The target was a two-component system LytT family response regulator from Arcicella, possibly just one domain of it.

Target sequence: MSNLIAHRDALLTVDSKRNIALFIDRIIMLKGEGNYTLFHLRDGKAKMFAHCINTYEEILQAKGFLRVHKSFMVNPQYVIDYNSDDSKLVLQNNLTASVSRRRKGILKEV

Starting nanobody, numbered sequentially along the chain: EVQLVESGGGLVQAGGSLRLSCVASGITRRSPSMAWYRQPPGNERDWVATILGSALQYADSVKGRFTVSRDNAKNTLYLQMNSLEPEDTATYYCWDAYYPIWGQGTLVTVSS

Backbone model:
């Protein structure tokens, strides 16, 4: 069946005051909403925390996430398709992320 | 059924080079996102490199030494590893996000 290999998951602290962290490899994408960030998770849940998306950018880029829009970071592990007509990435769980005009060049030949 | 098969691992001295291959079979469509991960002995699996369209991303520990690429005609993902160090010793896994599926891995051992 699956070639899933057990490994120690890296954690991202999303709310240090409440000691809340998320497993990085279970995050599908981030959506920035003003001073908040909405995290879409592999299990289908979405969780919002009171930090802008920029707060997480450096840490998540080091783990392979891509900032594709001022309001979106995506985990390429969950990217299923790219619709060039709308400039949208399609991710697992029927999620989509817009790709800004400045960042379209990173996805040509998809 | 879809399979990913890695190859090219082996024993190499520090400073040496290896090229890993990951051949996809049974696919009906080229995946937009593929990646290499590695699992050092006794440690967690860690991300190495991703290709998504023309976007290439590398872990800081391998930047400038490793190059990910793919040959769509052969359905093959490559990882060129140069200037290898003992800490690069790991089982290397290919990941295809579209299906999704992991390969079974190929062992790379870098001796000092």
């Amino acid at each position: 069946m699956s070639n899933l290999i057990a490994h120690r998951d890296a954690l991202l602290t999303v709310d240090s005051k409440r000691n809340i962290a998320l497993f990085i490899d279970r995050i599908i994408m981030l959506k920035g909403e003003g001073n908040y960030t909405l995290f879409h998770l592999r299990d289908g849940k979405a969780k919002m925390f009171a930090h802008c998306i920029n707060t997480y950018e450096e840490i998540l880029q080091a783990k392979g996430f891509l900032r594709v829009h001022k309001s979106f970071m995506v985990n390429p592990q969950y990217v299923i398709d790219y619709n060039s007509d709308d400039s949208k990435l399609v991710l697992q769980n029927n999620l989509t992320a817009s790709v800004s005009r400045r960042r379209k060049g990173i996805l040509k030949e998809v | 059924e879809v399979q990913l098969v890695e190859s090219g691992g082996g024993l190499v001295q520090a400073g040496g080079s290896l090229r890993l291959s990951c051949v996809a079979s049974g696919i009906t469509r080229r995946s937009p996102s593929m990646a290499w991960y590695r699992q050092p002995p006794g440690n967690e699996r860690d991300w190495v490199a991703t290709i998504l369209g023309s976007a290439l991303q590398y872990a800081d520990s391998v930047k400038g030494r490793f190059t990910v690429s793919r040959d769509n005609a052969k359905n093959t993902l490559y990882l060129q590893m140069n200037s290898l160090e003992p800490e690069d010793t790991a089982t290397y896994y290919c990941w295809d996000a579209y299906y999704p599926i992991w390969g079974q891995g190929t062992l790379v051992t870098v001796s000092s």

All structures and binding outcomes here were predicted by computer, and none was measured in an experiment.

The first trial changed the nanobody's Gly53 to Ile and Ala97 to Phe. Gly53, in CDR2, had grazed the target's Leu107, Glu109 and Val110, while Ala97, in CDR3, had grazed its Pro76, Gln77 and Val79. Following these substitutions, the binder was predicted to bind far less tightly than the starting design, which remained the current lead. No reliable pose emerged. Either new side chain may have been an awkward fit.

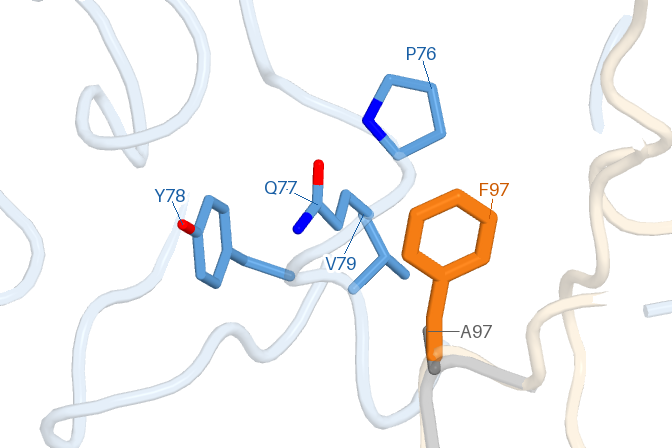
Ala97 to Phe, overlaid on the earlier pose near the target's Pro76, Gln77 and Val79, with the old side chain gray, the new one orange and target residues blue. Dashes in these pictures mark polar contacts in a single prediction; some don't hold up in repeat predictions, and the text doesn't count them.

Trial 2 changed Ser33 to Gly in CDR1 and Ser54 to Gly in CDR2. Both serines had hydrogen-bonded to the target's backbone, Ser33 at Pro76 and Ser54 at Gly105, Ile106 and Lys108. The variant was a far worse predicted binder than the current lead and could not be placed with confidence. Losing the hydroxyls and loosening the loops may both have hurt.

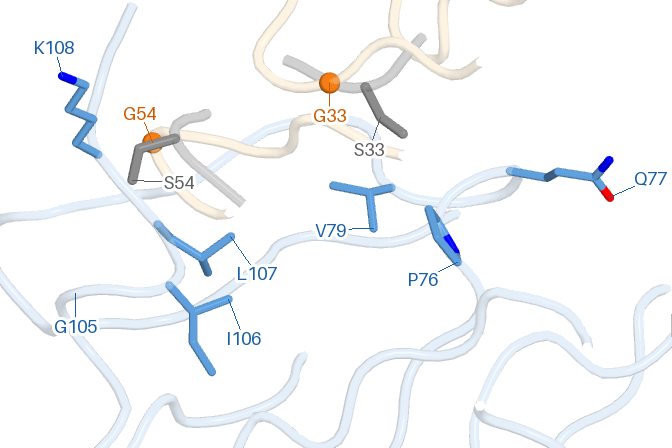
Ser33 to Gly and Ser54 to Gly beside the target's Pro76 and Gly105 through Lys108.

Trial 3 combined Arg29 to Lys with Leu52 to Asn. Arg29, in CDR1, had formed a salt bridge with the target's Asp81, and Leu52, in CDR2, had rested on its Leu66, Val79 and Leu107. In the model, the pair appeared to leave the binder much worse at binding, with no trustworthy pose. Lysine kept the charge, so the likelier culprit was a polar asparagine facing a hydrophobic patch.

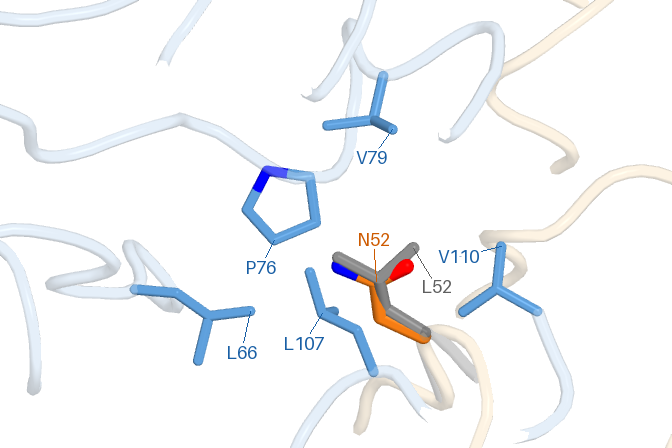
Leu52 to Asn, overlaid on the earlier pose near the target's Leu66, Val79 and Leu107.

Trial 4 made a single substitution, Ser33 to His, at the serine bonded to the backbone of the target's Pro76. In terms of predicted binding, this made the binder far inferior to the current lead, and its position became uncertain. A histidine ring probably could not fit where the small hydroxyl had reached.

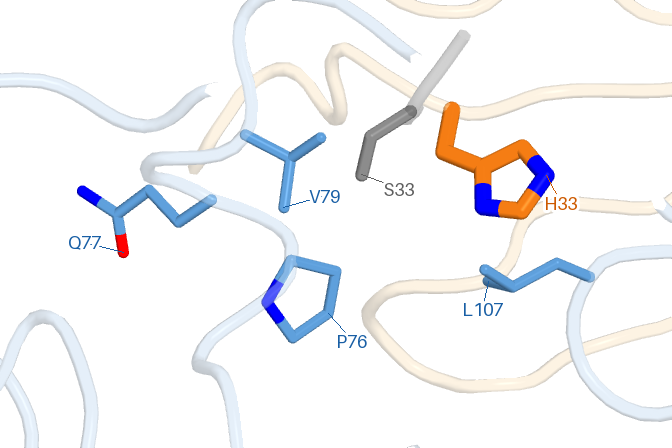
Ser33 to His beside the target's Pro76, Gln77 and Val79.

Trial 5 paired Ser54 to Ala with Ala97 to Trp. Ser54 had bonded to the target's backbone around Ile106, and Ala97 had lightly brushed its Pro76, Gln77 and Val79. After these substitutions, the binder was expected to bind far less tightly, and no convincing complex formed. The missing hydroxyl, the large ring or both could have been responsible.

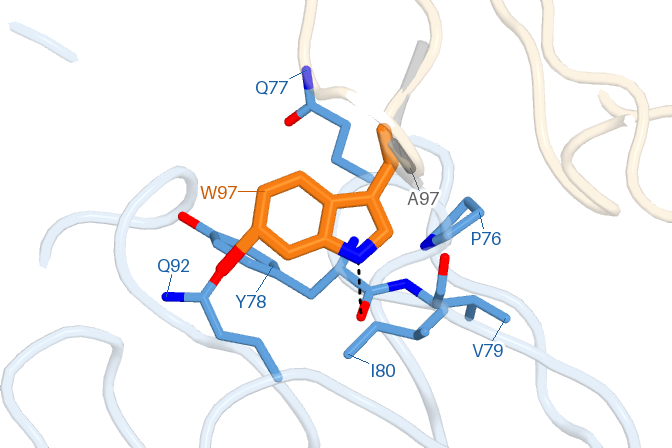
Ala97 to Trp near the target's Pro76 through Ile80 and Gln92.

Trial 6 changed Leu52 to Phe and, in CDR3, Tyr98 to Glu. Leu52 had sat on the target's hydrophobic patch, and Tyr98 against its Ile80. The variant was modelled as a much worse binder than the current lead, without a settled pose. Phenylalanine may have had the wrong shape, or glutamate may have been unwelcome near the target's Ile80 and acidic Asp81.

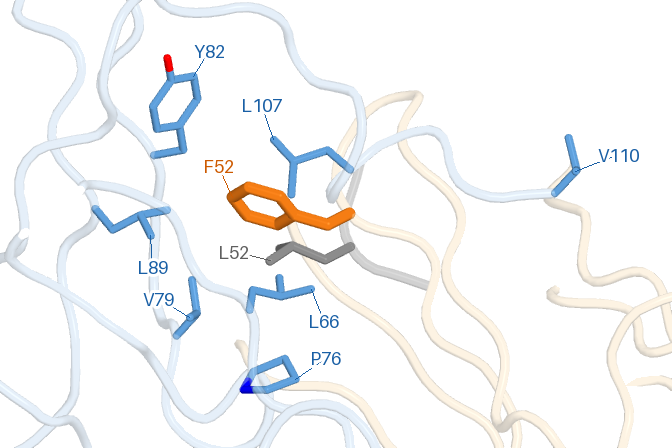
Leu52 to Phe among the target's Leu66, Val79, Leu89 and Leu107.

Trial 7 introduced Arg29 to Tyr and Gln57 to Arg. Arg29 had paired with the target's Asp81, and Gln57, in CDR2, had leaned on its Leu66. In the model, binding appeared about the same, so the current lead stayed. Tyr29 hydrogen-bonded to Asp81 and Arg57 still lay against Leu66, although the binder's Glu44 lost touch with the target's His7. Each replacement seemed able to do roughly its predecessor's job.

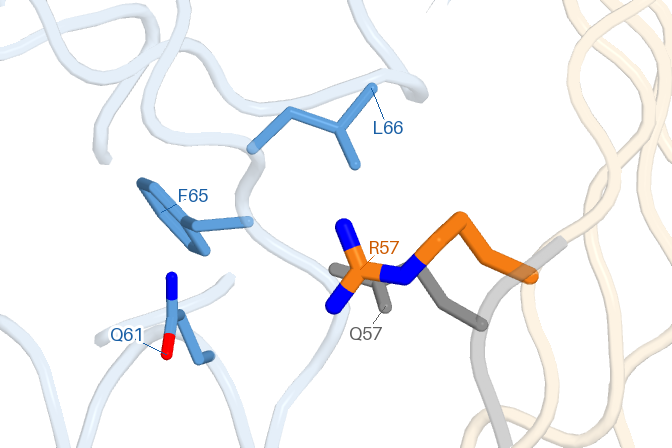
Gln57 to Arg beside the target's Gln61, Phe65 and Leu66.

Trial 8 changed Pro32 to Val in CDR1, where the proline had packed against the target's Ile80 and Asp81. For predicted binding, this made the binder superior, and it became the current lead. Val32 touched only Asp81, and the binder's Leu52 lost contact with the target's Leu66, so the contacts did not explain the gain. Removing proline's ring may have let the loop settle more comfortably.

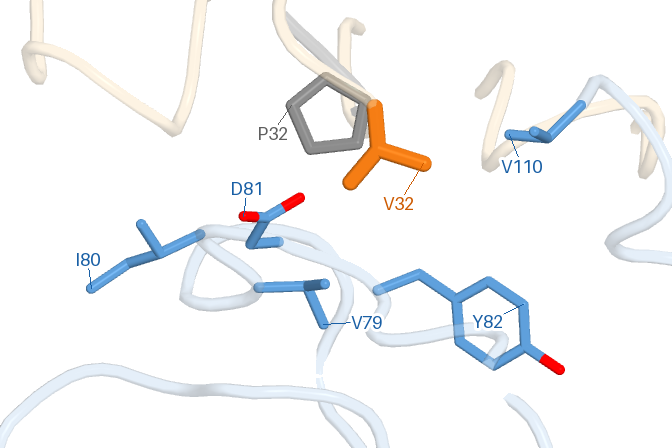
Pro32 to Val beside the target's Ile80, Asp81 and Tyr82.

Trial 9 changed Trp95 to Arg in CDR3. The tryptophan had lain against the target's Gln77 and hydrogen-bonded to its backbone. Following the substitution, the binder was predicted to bind less tightly than the current lead. Arg95 still touched Gln77, but lost the hydrogen bond and brought a positive charge near the target's Arg42, probably causing repulsion. The binder's Tyr37 and Ala55 also lost their bonds to the target's Gln77 and Ile106, and new contacts from its Val32 and Ala97 apparently did not compensate.

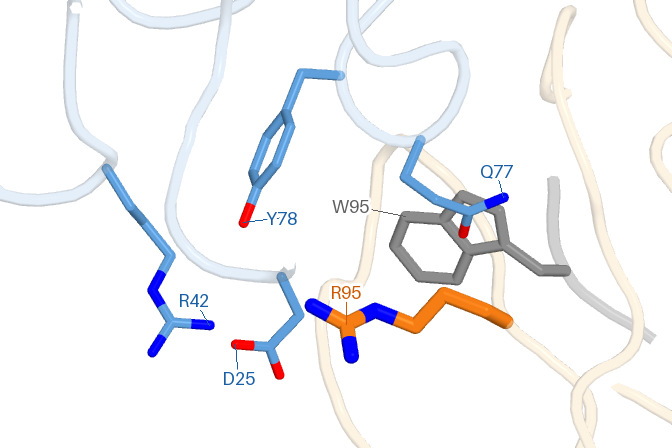
Trp95 to Arg near the target's Arg42, Gln77 and Tyr78.

Trial 10 combined Thr50 to Gly with Trp95 to Ile. Thr50, in CDR2, had rested on the target's Pro76, and Trp95 had held the neighboring Gln77. This variant was a far worse computed binder than the current lead, with no dependable placement. Both substitutions shrank side chains facing one target loop, plausibly leaving it unsupported.

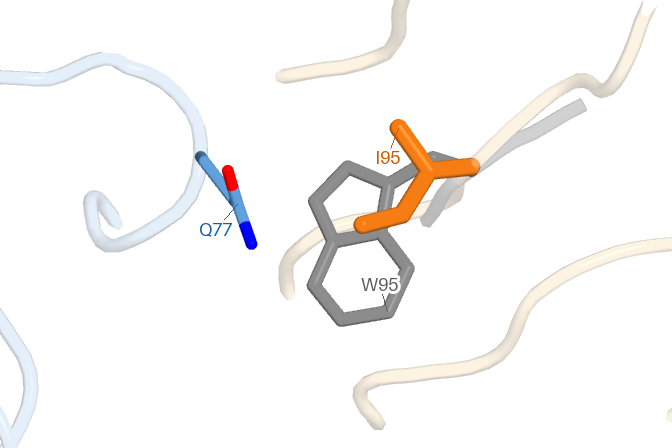
Trp95 to Ile beside the target's Gln77.

Trial 11 changed Arg29 to Lys and Val32 to Ile, both of which had contacted the target's Asp81, the arginine through a salt bridge. In the model, the pair appeared to leave the binder better at binding, and it became the current lead. Lys29 kept the salt bridge, while Ile32 reached the target's Tyr82 as well as Asp81. The extra packing was a plausible cause, though neither substitution was tested alone.

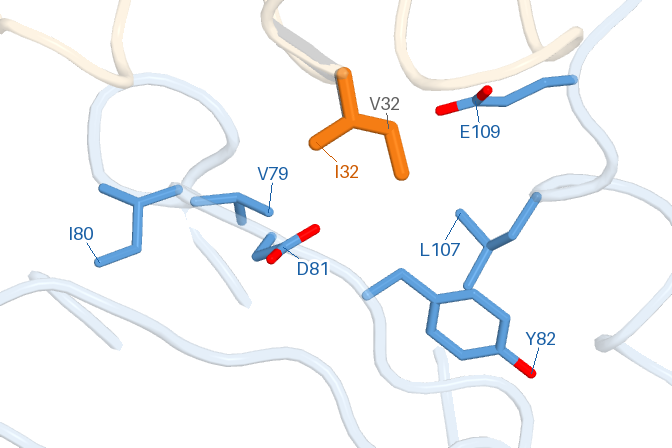
Val32 to Ile beside the target's Ile80, Asp81 and Tyr82.

Trial 12 paired Gly53 to Leu with Tyr98 to Thr. Gly53 had only skimmed the target's Ile106 through Glu109, and Tyr98 had packed against its Ile80. In predicted binding, the variant was superior and took over as the current lead. Leu53 nestled against the target's Tyr82, Leu107 and Glu109, and Thr98 hydrogen-bonded to the backbone of Ile80. The binder's Ile32 and Ser54 gained packing on the target's Ile80 and Lys108, while the Lys29 salt bridge and Ser54's bond to the target's Gly105 disappeared.

Filling empty space and adding a backbone bond could each have helped. Position 53 evidently had room for a side chain, so the first trial's trouble may have come from isoleucine's branching near the backbone or from Phe97.

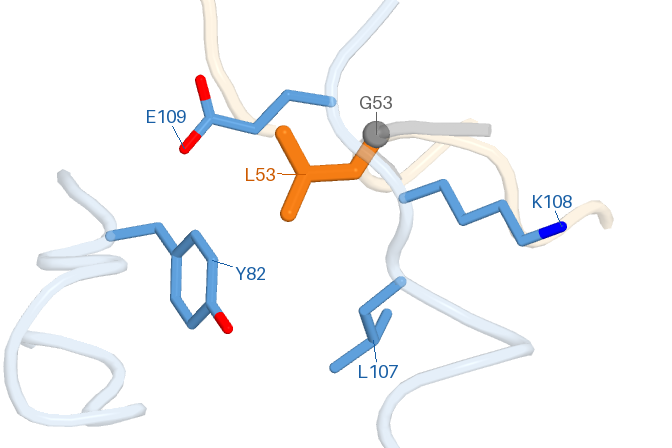
Gly53 to Leu against the target's Tyr82, Leu107 and Glu109.

Trial 13 changed Ile32 to Met and Leu52 to Gly. Ile32 had covered the target's Ile80, Asp81 and Tyr82, and Leu52 its Pro76, Val79 and Leu107. With these substitutions, the binder was expected to bind far less tightly than the current lead. It adopted a different pose, with Met32 on the target's Leu66, Pro76, Val79 and Leu107 and Gly52 just brushing Leu66. Methionine seemed to take over the patch leucine had vacated, at the expense of the earlier arrangement.

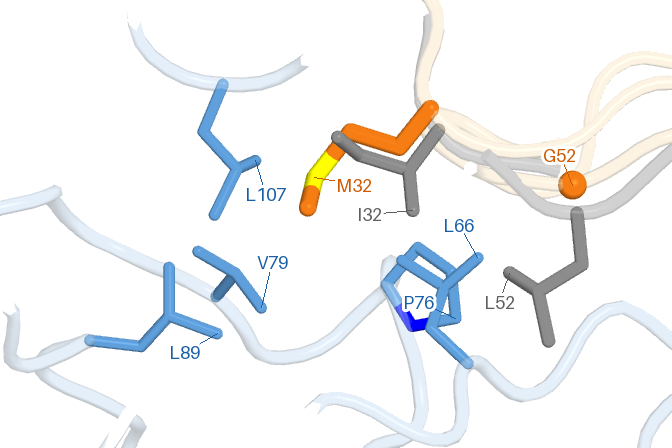
Ile32 to Met and Leu52 to Gly, with the old binder overlaid on the new pose, near the target's Leu66, Pro76, Val79 and Leu107.

Trial 14 introduced Ala55 to Leu and Ala59 to Met in CDR2. Ala55 had shared a backbone hydrogen bond with the target's Ile106, whereas Ala59 had no lasting contact. The variant was predicted to be about as good a binder as the current lead, which was kept. Leu55 packed on the target's Leu66 and Leu107, Met59 stayed out of the interface, and the binder's Arg30 paired with the target's Asp81. Positions 54 and 55 both lost their bonds to Ile106, so gains and losses may have cancelled.

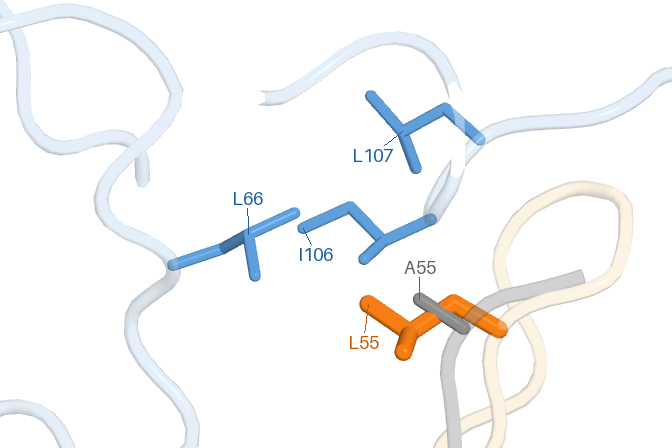
Ala55 to Leu near the target's Leu66, Ile106 and Leu107.

Trial 15 changed Leu52 to Lys and Thr98 to Val. Leu52 had packed on the target's Pro76, Val79 and Leu107, and Thr98 had bonded to the backbone of its Ile80. In the model, binding appeared far worse, and no credible pose was found. Burying a charge in the hydrophobic patch was probably costly, and valine lacked threonine's hydroxyl.

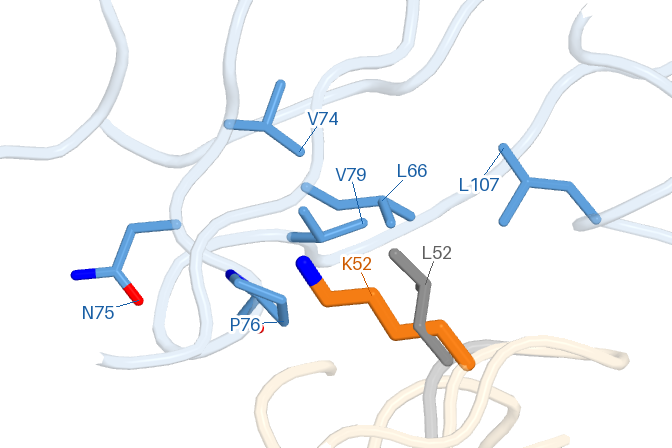
Leu52 to Lys, overlaid on the earlier pose near the target's Pro76, Val79 and Leu107.

Trial 16 combined Lys29 to Asn with Leu52 to Phe. Lys29 had only a faint contact with the target's Asp81, while Leu52 sat on its Pro76, Val79 and Leu107. In terms of predicted binding, the variant was far inferior to the current lead. Asn29 made no stable contact. Phe52 additionally reached the target's Leu66 and Leu89, and the binder's Gln57 engaged the target's Gly64. However, the binder's Ser33 came off the target's Val79, and Thr98 lost its bond to Ile80. The larger ring may have nudged neighboring loops out of place, though the lost charge could also have mattered.

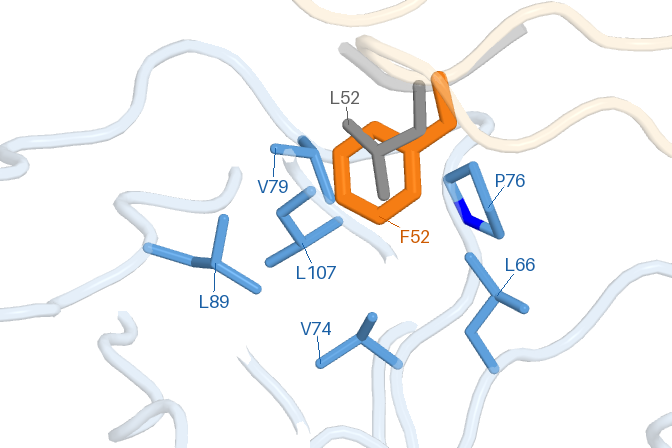
Leu52 to Phe among the target's Leu66, Pro76, Val79, Leu89 and Leu107.

The best design overall came from trial 12. It carried Arg29 to Lys, Pro32 to Ile, Gly53 to Leu and Tyr98 to Thr, and was predicted to bind far better than the start, with a confidently modelled interface.

Its sequence: EVQLVESGGGLVQAGGSLRLSCVASGITKRSISMAWYRQPPGNERDWVATILLSALQYADSVKGRFTVSRDNAKNTLYLQMNSLEPEDTATYYCWDATYPIWGQGTLVTVSS

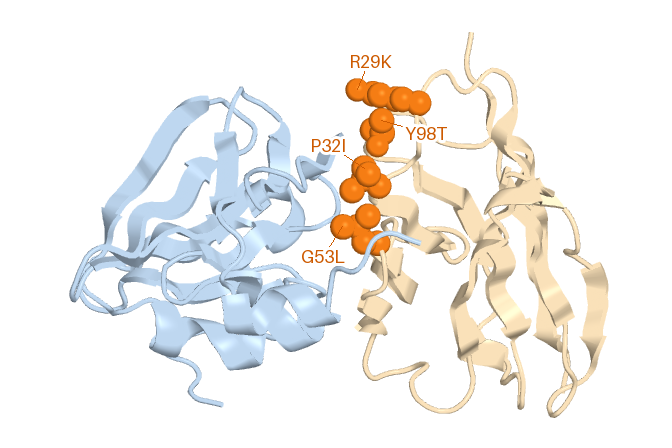
The final complex, with the target pale blue, the binder pale orange and side chains that differ from the start as orange spheres.

Against this target, the predictions favored aliphatic packing supported by hydrogen bonds to the backbone. They preferred the binder's Leu52 on the target's Pro76, Val79 and Leu107, its Leu53 against Tyr82 and Leu107, and its Ile32 along Ile80 through Tyr82. Small hydroxyl side chains suited binder positions 33, 54 and 98, which bonded to the target's backbone at Pro76, at Ile106 and Lys108, and at Ile80, respectively. The binder's Trp95 and Tyr37 held the target's Gln77, and its Thr50 rested on Pro76. Binder positions 29, 55 and 57 appeared more forgiving.

The predictions argued against histidine at binder position 33 and arginine at 95. They also disfavored aromatic rings at 97, removing the hydroxyl at 54, and any tested replacement of Leu52, whether polar, charged, tiny or aromatic, although that evidence came entirely from paired substitutions.